Target, a fibronectin type-III domain of mouse neogenin: PPKDVTVVSKEGKPRTIIVNWQPPSEANGKITGYIIYYSTDVNAEIHDWVIEPVVGNRLTHQIQELTLDTPYYFKIQARNSKGMGPMSEAVQFRTPKA

Starting nanobody: QVQLVESGGGLVQAGGSLRLSCAASGSVSNVYMRGWYRQAPGKERELVAAIFSTGIILYADSVKGRFTISRDNAKNTVYLQMNSLKPEDTAVYYCNFVLDRYEGGSRYTEKYWGKGTPVTVSS

Computed backbone of the complex, before any changes:
């Protein structure tokens, strides 16, 4: 799974978060992209999480217009030409108050 | 509100093809994602294919190369062409639309699900 997943608020934009990560240690083939999943409910079935595809070999992504003062949970998996890798553990981040 | 109607399911022999259709009616706007999930008995519902407003397409590993998702924005419809079907593809297939909504400066999503259309692939 992707490593070192961190989430921070964007300076001056409290409804925007920046997700950062590193490639998995043992990538199987060339990575073609990543998939971010997020939800306010860590216990929701994965099919109820929001799917945020990320193209290319990017290791950072912004998610905008979120609800303030709200805990969000994030998981990430890598994609390559042969399929999708395992999902990272959930990372919690609470958006700031206004 | 939004209503989803799936069609095209049924019984087919292994190696055969089916084409699923799902039409959305009602207050359909700001479609972020549309796609297909499936659920076999005793298993969790899994994503099969999705097409996003950006044009990005995702497929489950098990269907890649065999299934093709497409859309018709004017008709608020999503399709799934299912070729080279295997018994492992047997499941109830659910249409899913995810719409972006904005309220009070916050984005949130509204998820709509169809009732499901059964697909049985016999050997």
């Amino acid at each position: 799974p992707p490593k070192d997943v961190t989430v921070v608020s964007k300076e001056g934009k409290p409804r925007t978060i920046i997700v950062n990560w590193q490639p998995p240690s043992e990538a199987n083939g060339k990575i073609t992209g990543y998939i971010i999943y997020y939800s306010t409910d860590v216990n929701a079935e994965i099919h109820d999480w929001v799917i945020e595809p990320v193209v290319g070999n990017r290791l950072t992504h912004q998610i905008q217009e979120l609800t303030l003062d709200t805990p969000y949970y994030f998981k990430i998996q890598a994609r390559n030409s042969k399929g999708m890798g395992p999902m990272s553990e959930a990372v919690q981040f609470r958006t700031p108050k206004a | 509100q939004v209503q989803l109607v799936e069609s095209g399911g049924g019984l087919v022999q292994a190696g055969g093809s089916l084409r699923l259709s799902c039409a959305a009616s009602g207050s359909v706007s700001n479609v972020y994602m549309r796609g297909w999930y499936r659920q076999a008995p005793g298993k969790e519902r899994e994503l099969v294919a999705a097409i996003f407003s950006t044009g990005i397409i995702l497929y489950a590993d098990s269907v890649k190369g065999r299934f093709t998702i497409s859309r018709d924005n004017a008709k608020n419809t999503v399709y799934l062409q299912m070729n080279s079907l295997k018994p492992e593809d047997t499941a109830v297939y659910y249409c899913n639309f995810v719409l972006d909504r904005y309220e009070g400066g916050s984005r949130y999503t509204e998820k709509y699900w169809g009732k499901g259309t059964p697909v049985t692939v016999s050997s």

The site spans neogenin's strand residues Ile35, Tyr38, Val50 to Pro53, Val55 and Arg79, the helical His47 and Asp48, and loop residues including Arg15, Glu65, Thr67 and Met84. The nanobody covers it with its three CDR loops and part of its framework. All structures and binding effects here are computed, not measured. Numbering is sequential along each chain, and each round modifies the baseline, the best design so far.

Round 1 makes G104K and R107D in CDR3, which probably leave the nanobody binding far less tightly. The baseline's Arg107 hydrogen-bonds to neogenin's Tyr38 and lies against Glu65, pairing with it backbone to backbone, while Gly104 grazes the target's Arg15. The variant has no reliable pose, perhaps because both new charges face like charges.

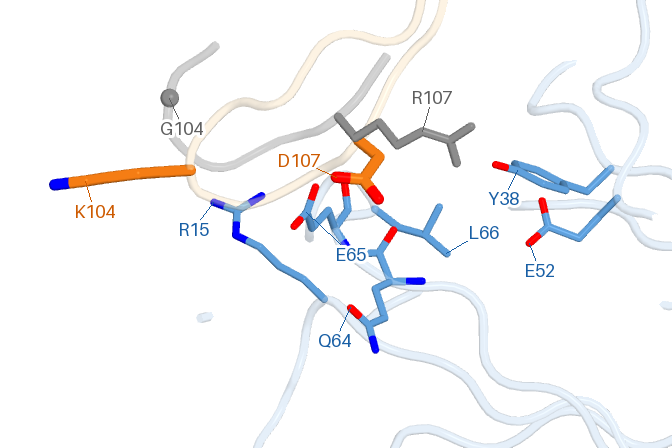
R107D and G104K overlaid on the baseline pose near Arg15, Tyr38 and Glu65, with old side chains gray, new ones orange and target residues blue. In every panel, a dashed line is a polar contact in that particular model; the text goes by what most predictions agree on, which may be fewer bonds.

If round 2's Y102K and R107Q are made, binding is likely to be much poorer. Both original CDR3 residues rest on the target's Glu65. Lysine gives up an aromatic face and glutamine a positive charge; either could explain why no dependable pose emerges.

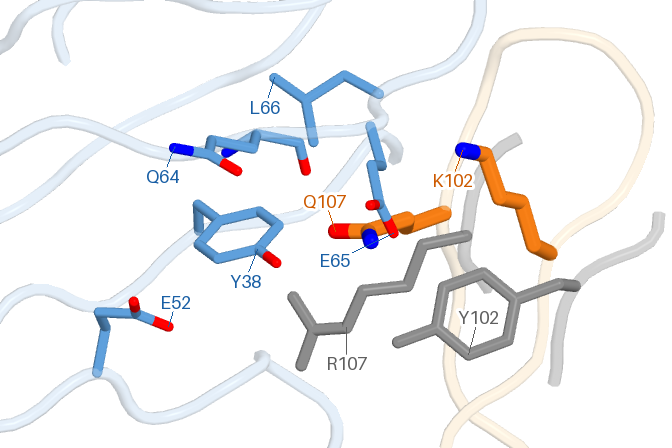
R107Q and Y102K overlaid on the baseline pose near Tyr38 and Glu65.

In silico, round 3's F52M and G104D should lower affinity sharply. Phe52 in CDR2 covers neogenin's Ile51 and Pro53, a nonpolar patch that may suit a flat ring better than flexible methionine. The variant cannot be placed with confidence, and the new CDR3 aspartate may share the blame.

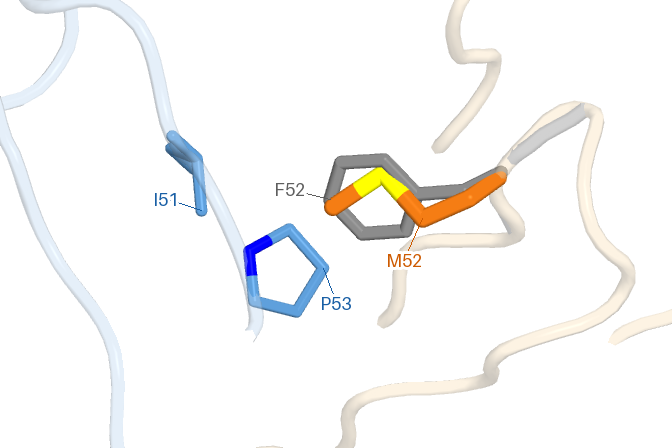
F52M overlaid on the baseline pose beside Ile51 and Pro53.

Round 4's variant, with T54S and I56V in CDR2 and Y108L in CDR3, is predicted to bind more strongly. Position 54 stays out of steady contact. The shorter Val56 keeps the target's Pro53 but lets go of Val55, and Leu108 now brushes Thr67. The nanobody's Arg107 also gains a salt bridge to neogenin's Glu52, a possible source of the improvement. All three substitutions enter the baseline.

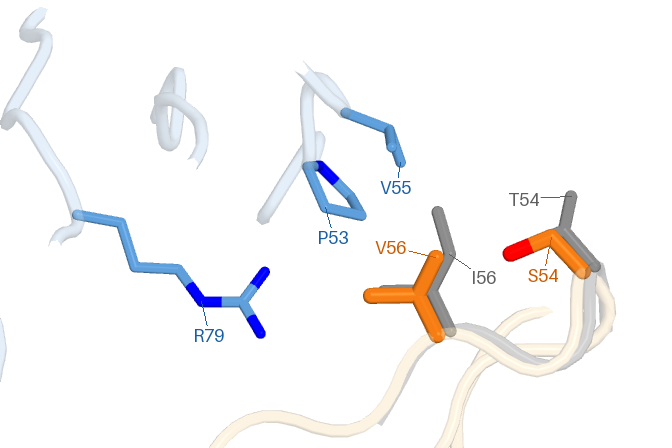
I56V and T54S with Pro53, Val55 and Arg79.

For round 5's F52V, V56W, G105Q and S106K, the binding outlook is likely very negative. No credible pose results. The CDR2 changes reshape the cover over neogenin's Ile51 and Pro53. In CDR3, glutamine adds bulk near the target's Arg15 and Glu65, while lysine replaces a hydrogen-bond partner of Arg15 with a potentially repulsive charge.

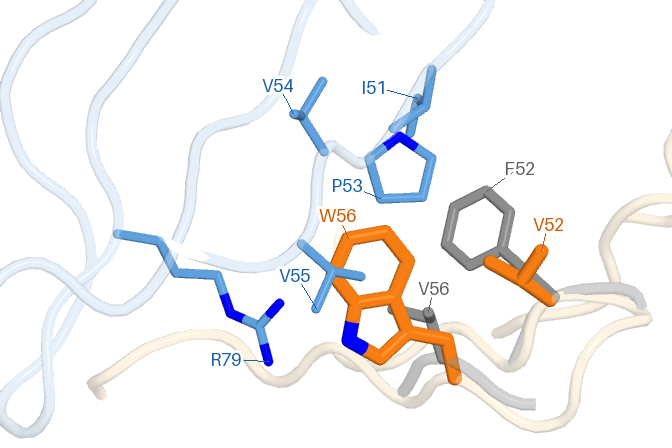
V56W and F52V overlaid on the baseline pose around Ile51, Pro53 and Val55.

Round 6 makes I57L and L58V in CDR2, which probably weaken binding. Position 57 skims the target's Arg79 either way. Leu58 sits firmly against neogenin's Ile35 and Arg79, whereas valine only just reaches them, suggesting that leucine's extra carbon matters.

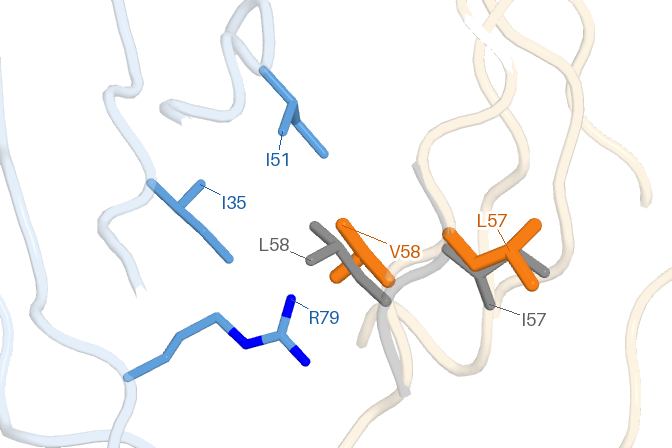
L58V and I57L with Ile35, Ile51 and Arg79.

With round 7's V98D and T109V in CDR3, binding is likely to be better. Position 98 has no steady contact before or after. Valine keeps threonine's place against the target's Val50 but trades a hydroxyl for a methyl, plausibly a better match for a hydrophobic partner. Although the nanobody's Lys111 loses its hydrogen bond to the backbone of neogenin's His47, both substitutions are carried forward.

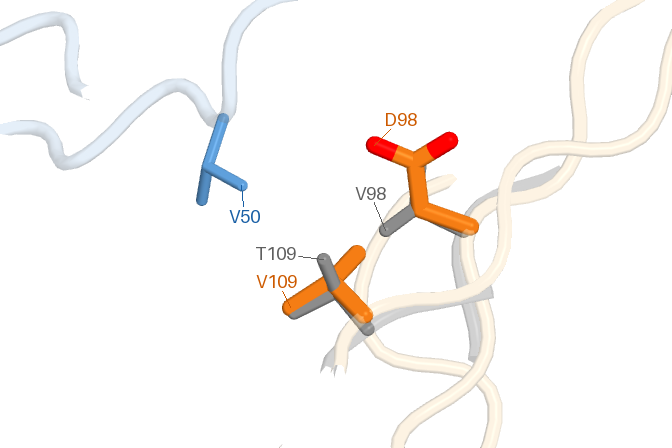
T109V and V98D with Val50.

In silico, round 8's Y32E and R107L should cut affinity severely. Tyr32 in CDR1 hydrogen-bonds to neogenin's Glu52 and the backbone of Ile51, so glutamate would bring acid close to acid. Leucine cannot reproduce Arg107's side-chain bonds to the target's Tyr38 and Glu52. The pose becomes uncertain.

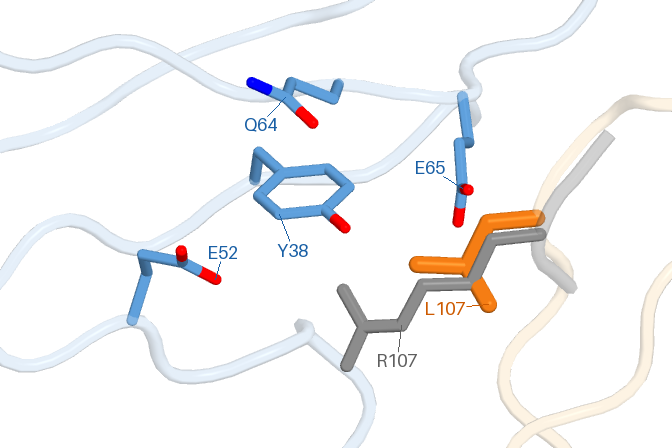
R107L overlaid on the baseline pose near Tyr38, Glu52 and Glu65.

Round 9's variant, carrying L58W, Y59E, G104T and G105P, is expected to be a far weaker binder. It finds no convincing pose. Tryptophan may crowd the target's Ile35 and Arg79, and glutamate replaces a ring that lightly touches Met84. Losing both glycines could restrict CDR3 where the Gly104 backbone now hydrogen-bonds to neogenin's Arg15.

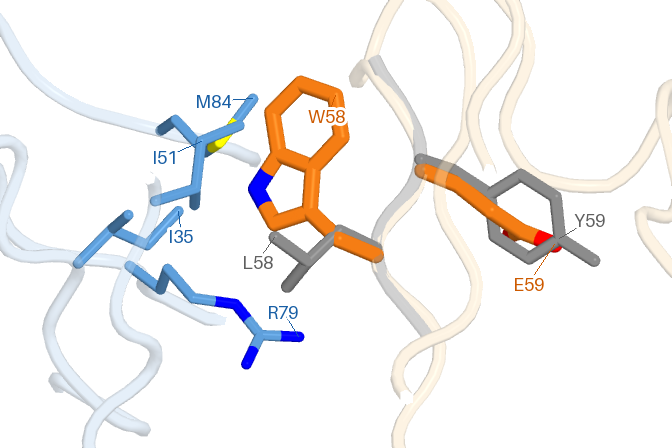
L58W and Y59E overlaid on the baseline pose near Ile35, Arg79 and Met84.

Round 10 brings Y32G, L58K, V109R and K111R, and the binding outlook is likely very poor. Glycine removes Tyr32's hydrogen-bonding side chain, positive charges arrive at neogenin's Ile35, Arg79 and Val50, and arginine replaces the lysine resting on Asp48. Without a trustworthy pose, these effects cannot be separated.

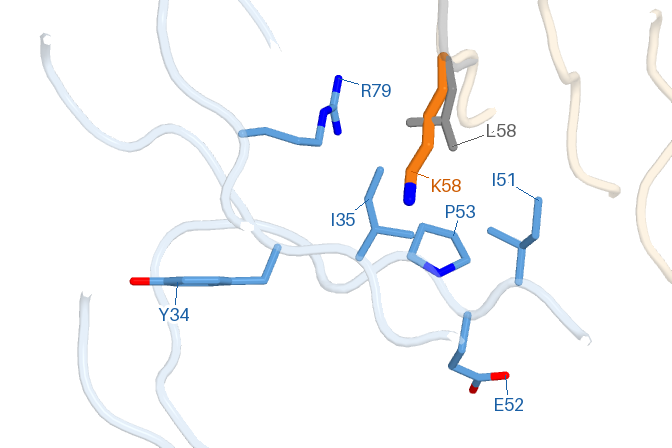
L58K overlaid on the baseline pose near Ile35, Ile51 and Arg79.

Round 11 makes S29R and V31I in CDR1 with D100I and E110D in CDR3, which probably tighten binding. None of these positions touches the target steadily, before or after, so direct contacts do not explain the gain. The loops may settle differently: Ser106 gains a hydrogen bond to neogenin's Thr67, while Arg107 loses its bond to Tyr38. This variant becomes the baseline.

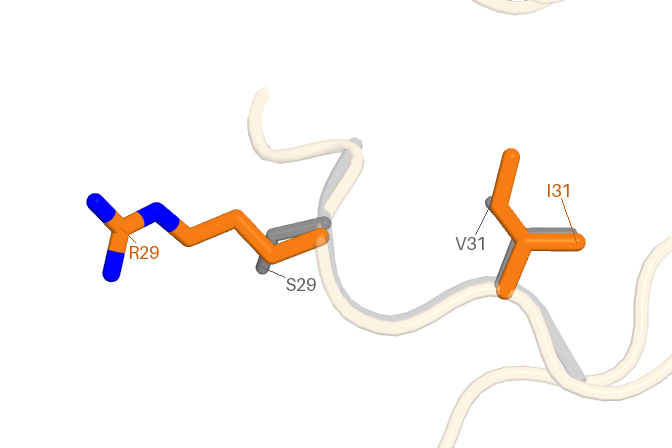
S29R and V31I, with no target residue near enough to show.

If round 12's S106E and V109P are made, binding is likely to be much poorer. Glu106 retains serine's contacts with the target's Thr67 but loses the hydrogen bond to Arg15, despite its complementary charge. Pro109 still meets Val50, and Arg107 regains Tyr38. However, the nanobody's Gly104 leaves Arg15 and its Met33 leaves Ile51, suggesting a wider shift in fit.

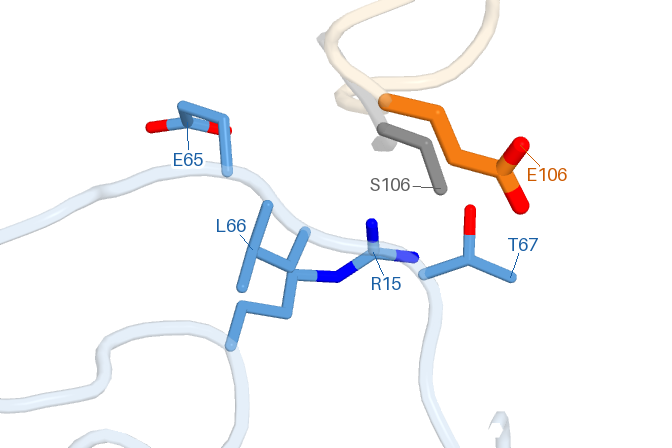
S106E with Arg15, Glu65 and Thr67.

In silico, round 13's S106G and R107D should reduce affinity greatly. Glycine lacks the hydroxyl that can link position 106 to neogenin's Arg15 and Thr67, and aspartate again faces the acidic Glu65. No reliable pose is found.

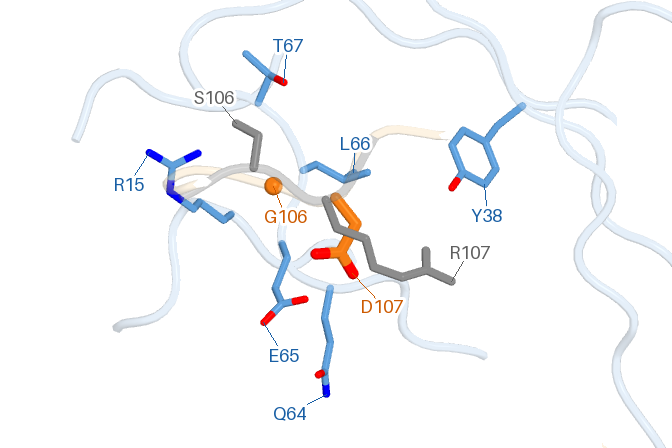
S106G and R107D overlaid on the baseline pose near Arg15, Glu65 and Thr67.

Round 14's variant, with I57Q, G104E, S106N and R107H, is predicted to be a much weaker binder. Gln57 and Glu104 lose touch with the target, and Asn106 rests on neogenin's Thr67 without serine's hydrogen bonds. His107 still lies against Glu65, but its backbone bonding moves to Thr67. The nanobody's Gly105 picks up Arg15, so CDR3 seems to slip into a less favorable arrangement.

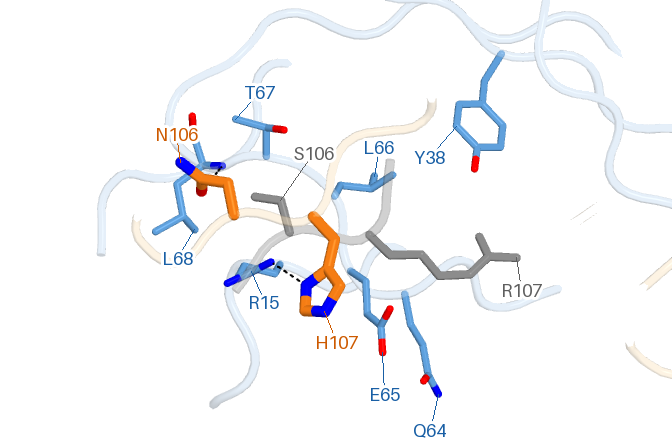
R107H and S106N with Arg15, Glu65 and Thr67.

For round 15's Y59A and V109G, the binding outlook is likely strongly negative. Shrinking these side chains removes a light touch on neogenin's Met84 and the packing against Val50, and the nanobody's Met33 parts from Ile51. Lost hydrophobic contact is a reasonable explanation.

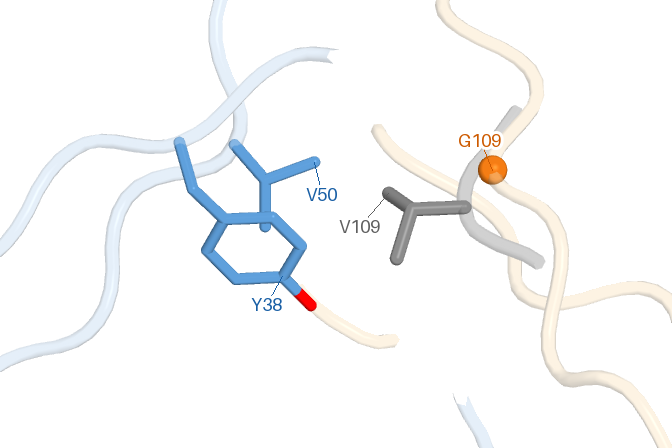
V109G with Tyr38 and Val50.

Round 16 makes V28I, R34M, L108I and D110E, which probably leave binding about as tight. Of the original residues only Leu108 reaches the target, brushing Thr67, and isoleucine drops that contact. Gly104's backbone bond to neogenin's Arg15 also disappears, so it may be dispensable. The baseline stays.

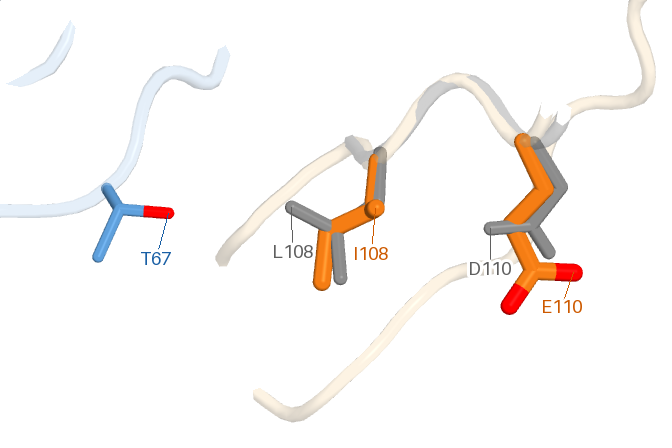
L108I and D110E with Thr67.

With round 17's Y102E, R107K and K111Q, binding is likely to be far poorer. Glutamate places a negative charge near the target's Glu65, and glutamine removes a positive one beside Asp48. Lysine keeps the charge at 107 but lacks arginine's flat guanidinium group. The pose is too uncertain to show which matters most.

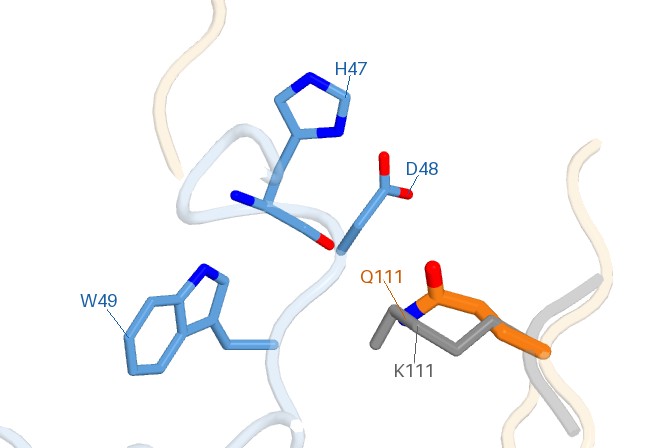
K111Q overlaid on the baseline pose near His47, Asp48 and Trp49.

The best design is the round 11 variant, which combines S29R, V31I, T54S, I56V, V98D, D100I, Y108L, T109V and E110D. It has a confidently modelled interface and is predicted to bind far better than the starting nanobody.

Final nanobody: QVQLVESGGGLVQAGGSLRLSCAASGSVRNIYMRGWYRQAPGKERELVAAIFSSGVILYADSVKGRFTISRDNAKNTVYLQMNSLKPEDTAVYYCNFDLIRYEGGSRLVDKYWGKGTPVTVSS

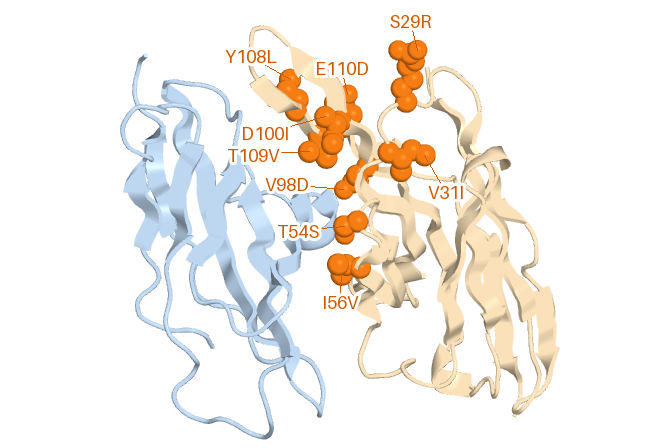
The final complex, with neogenin pale blue, the nanobody pale orange and side chains that differ from the start as orange spheres.

For this target, the predictions favor well-fitted hydrophobic side chains along the strands: Phe52 and Val56 over neogenin's Pro53, Met33 on Ile51, Leu58 against Ile35 and Arg79, and Val109 on Val50. They favor keeping Tyr32 to bond with the target's Ile51 and Glu52, a small hydroxyl at 106 between Arg15 and Thr67, Arg107 along Glu65, and Lys111 beside Asp48. The framework's Tyr37, Arg45 and Trp113 around neogenin's His47, and Asp61 at Met84, also carry the interface but go untested.

The predictions disfavor acids facing the target's Glu52 or Glu65, replacing the nanobody's Gly104, Ser106 or Arg107, and markedly resizing or charging its hydrophobic contacts. Because substitutions always come in groups, these preferences are inferences. The predicted gains come from modest changes at contact positions and from changes just outside the interface, with the main anchors kept.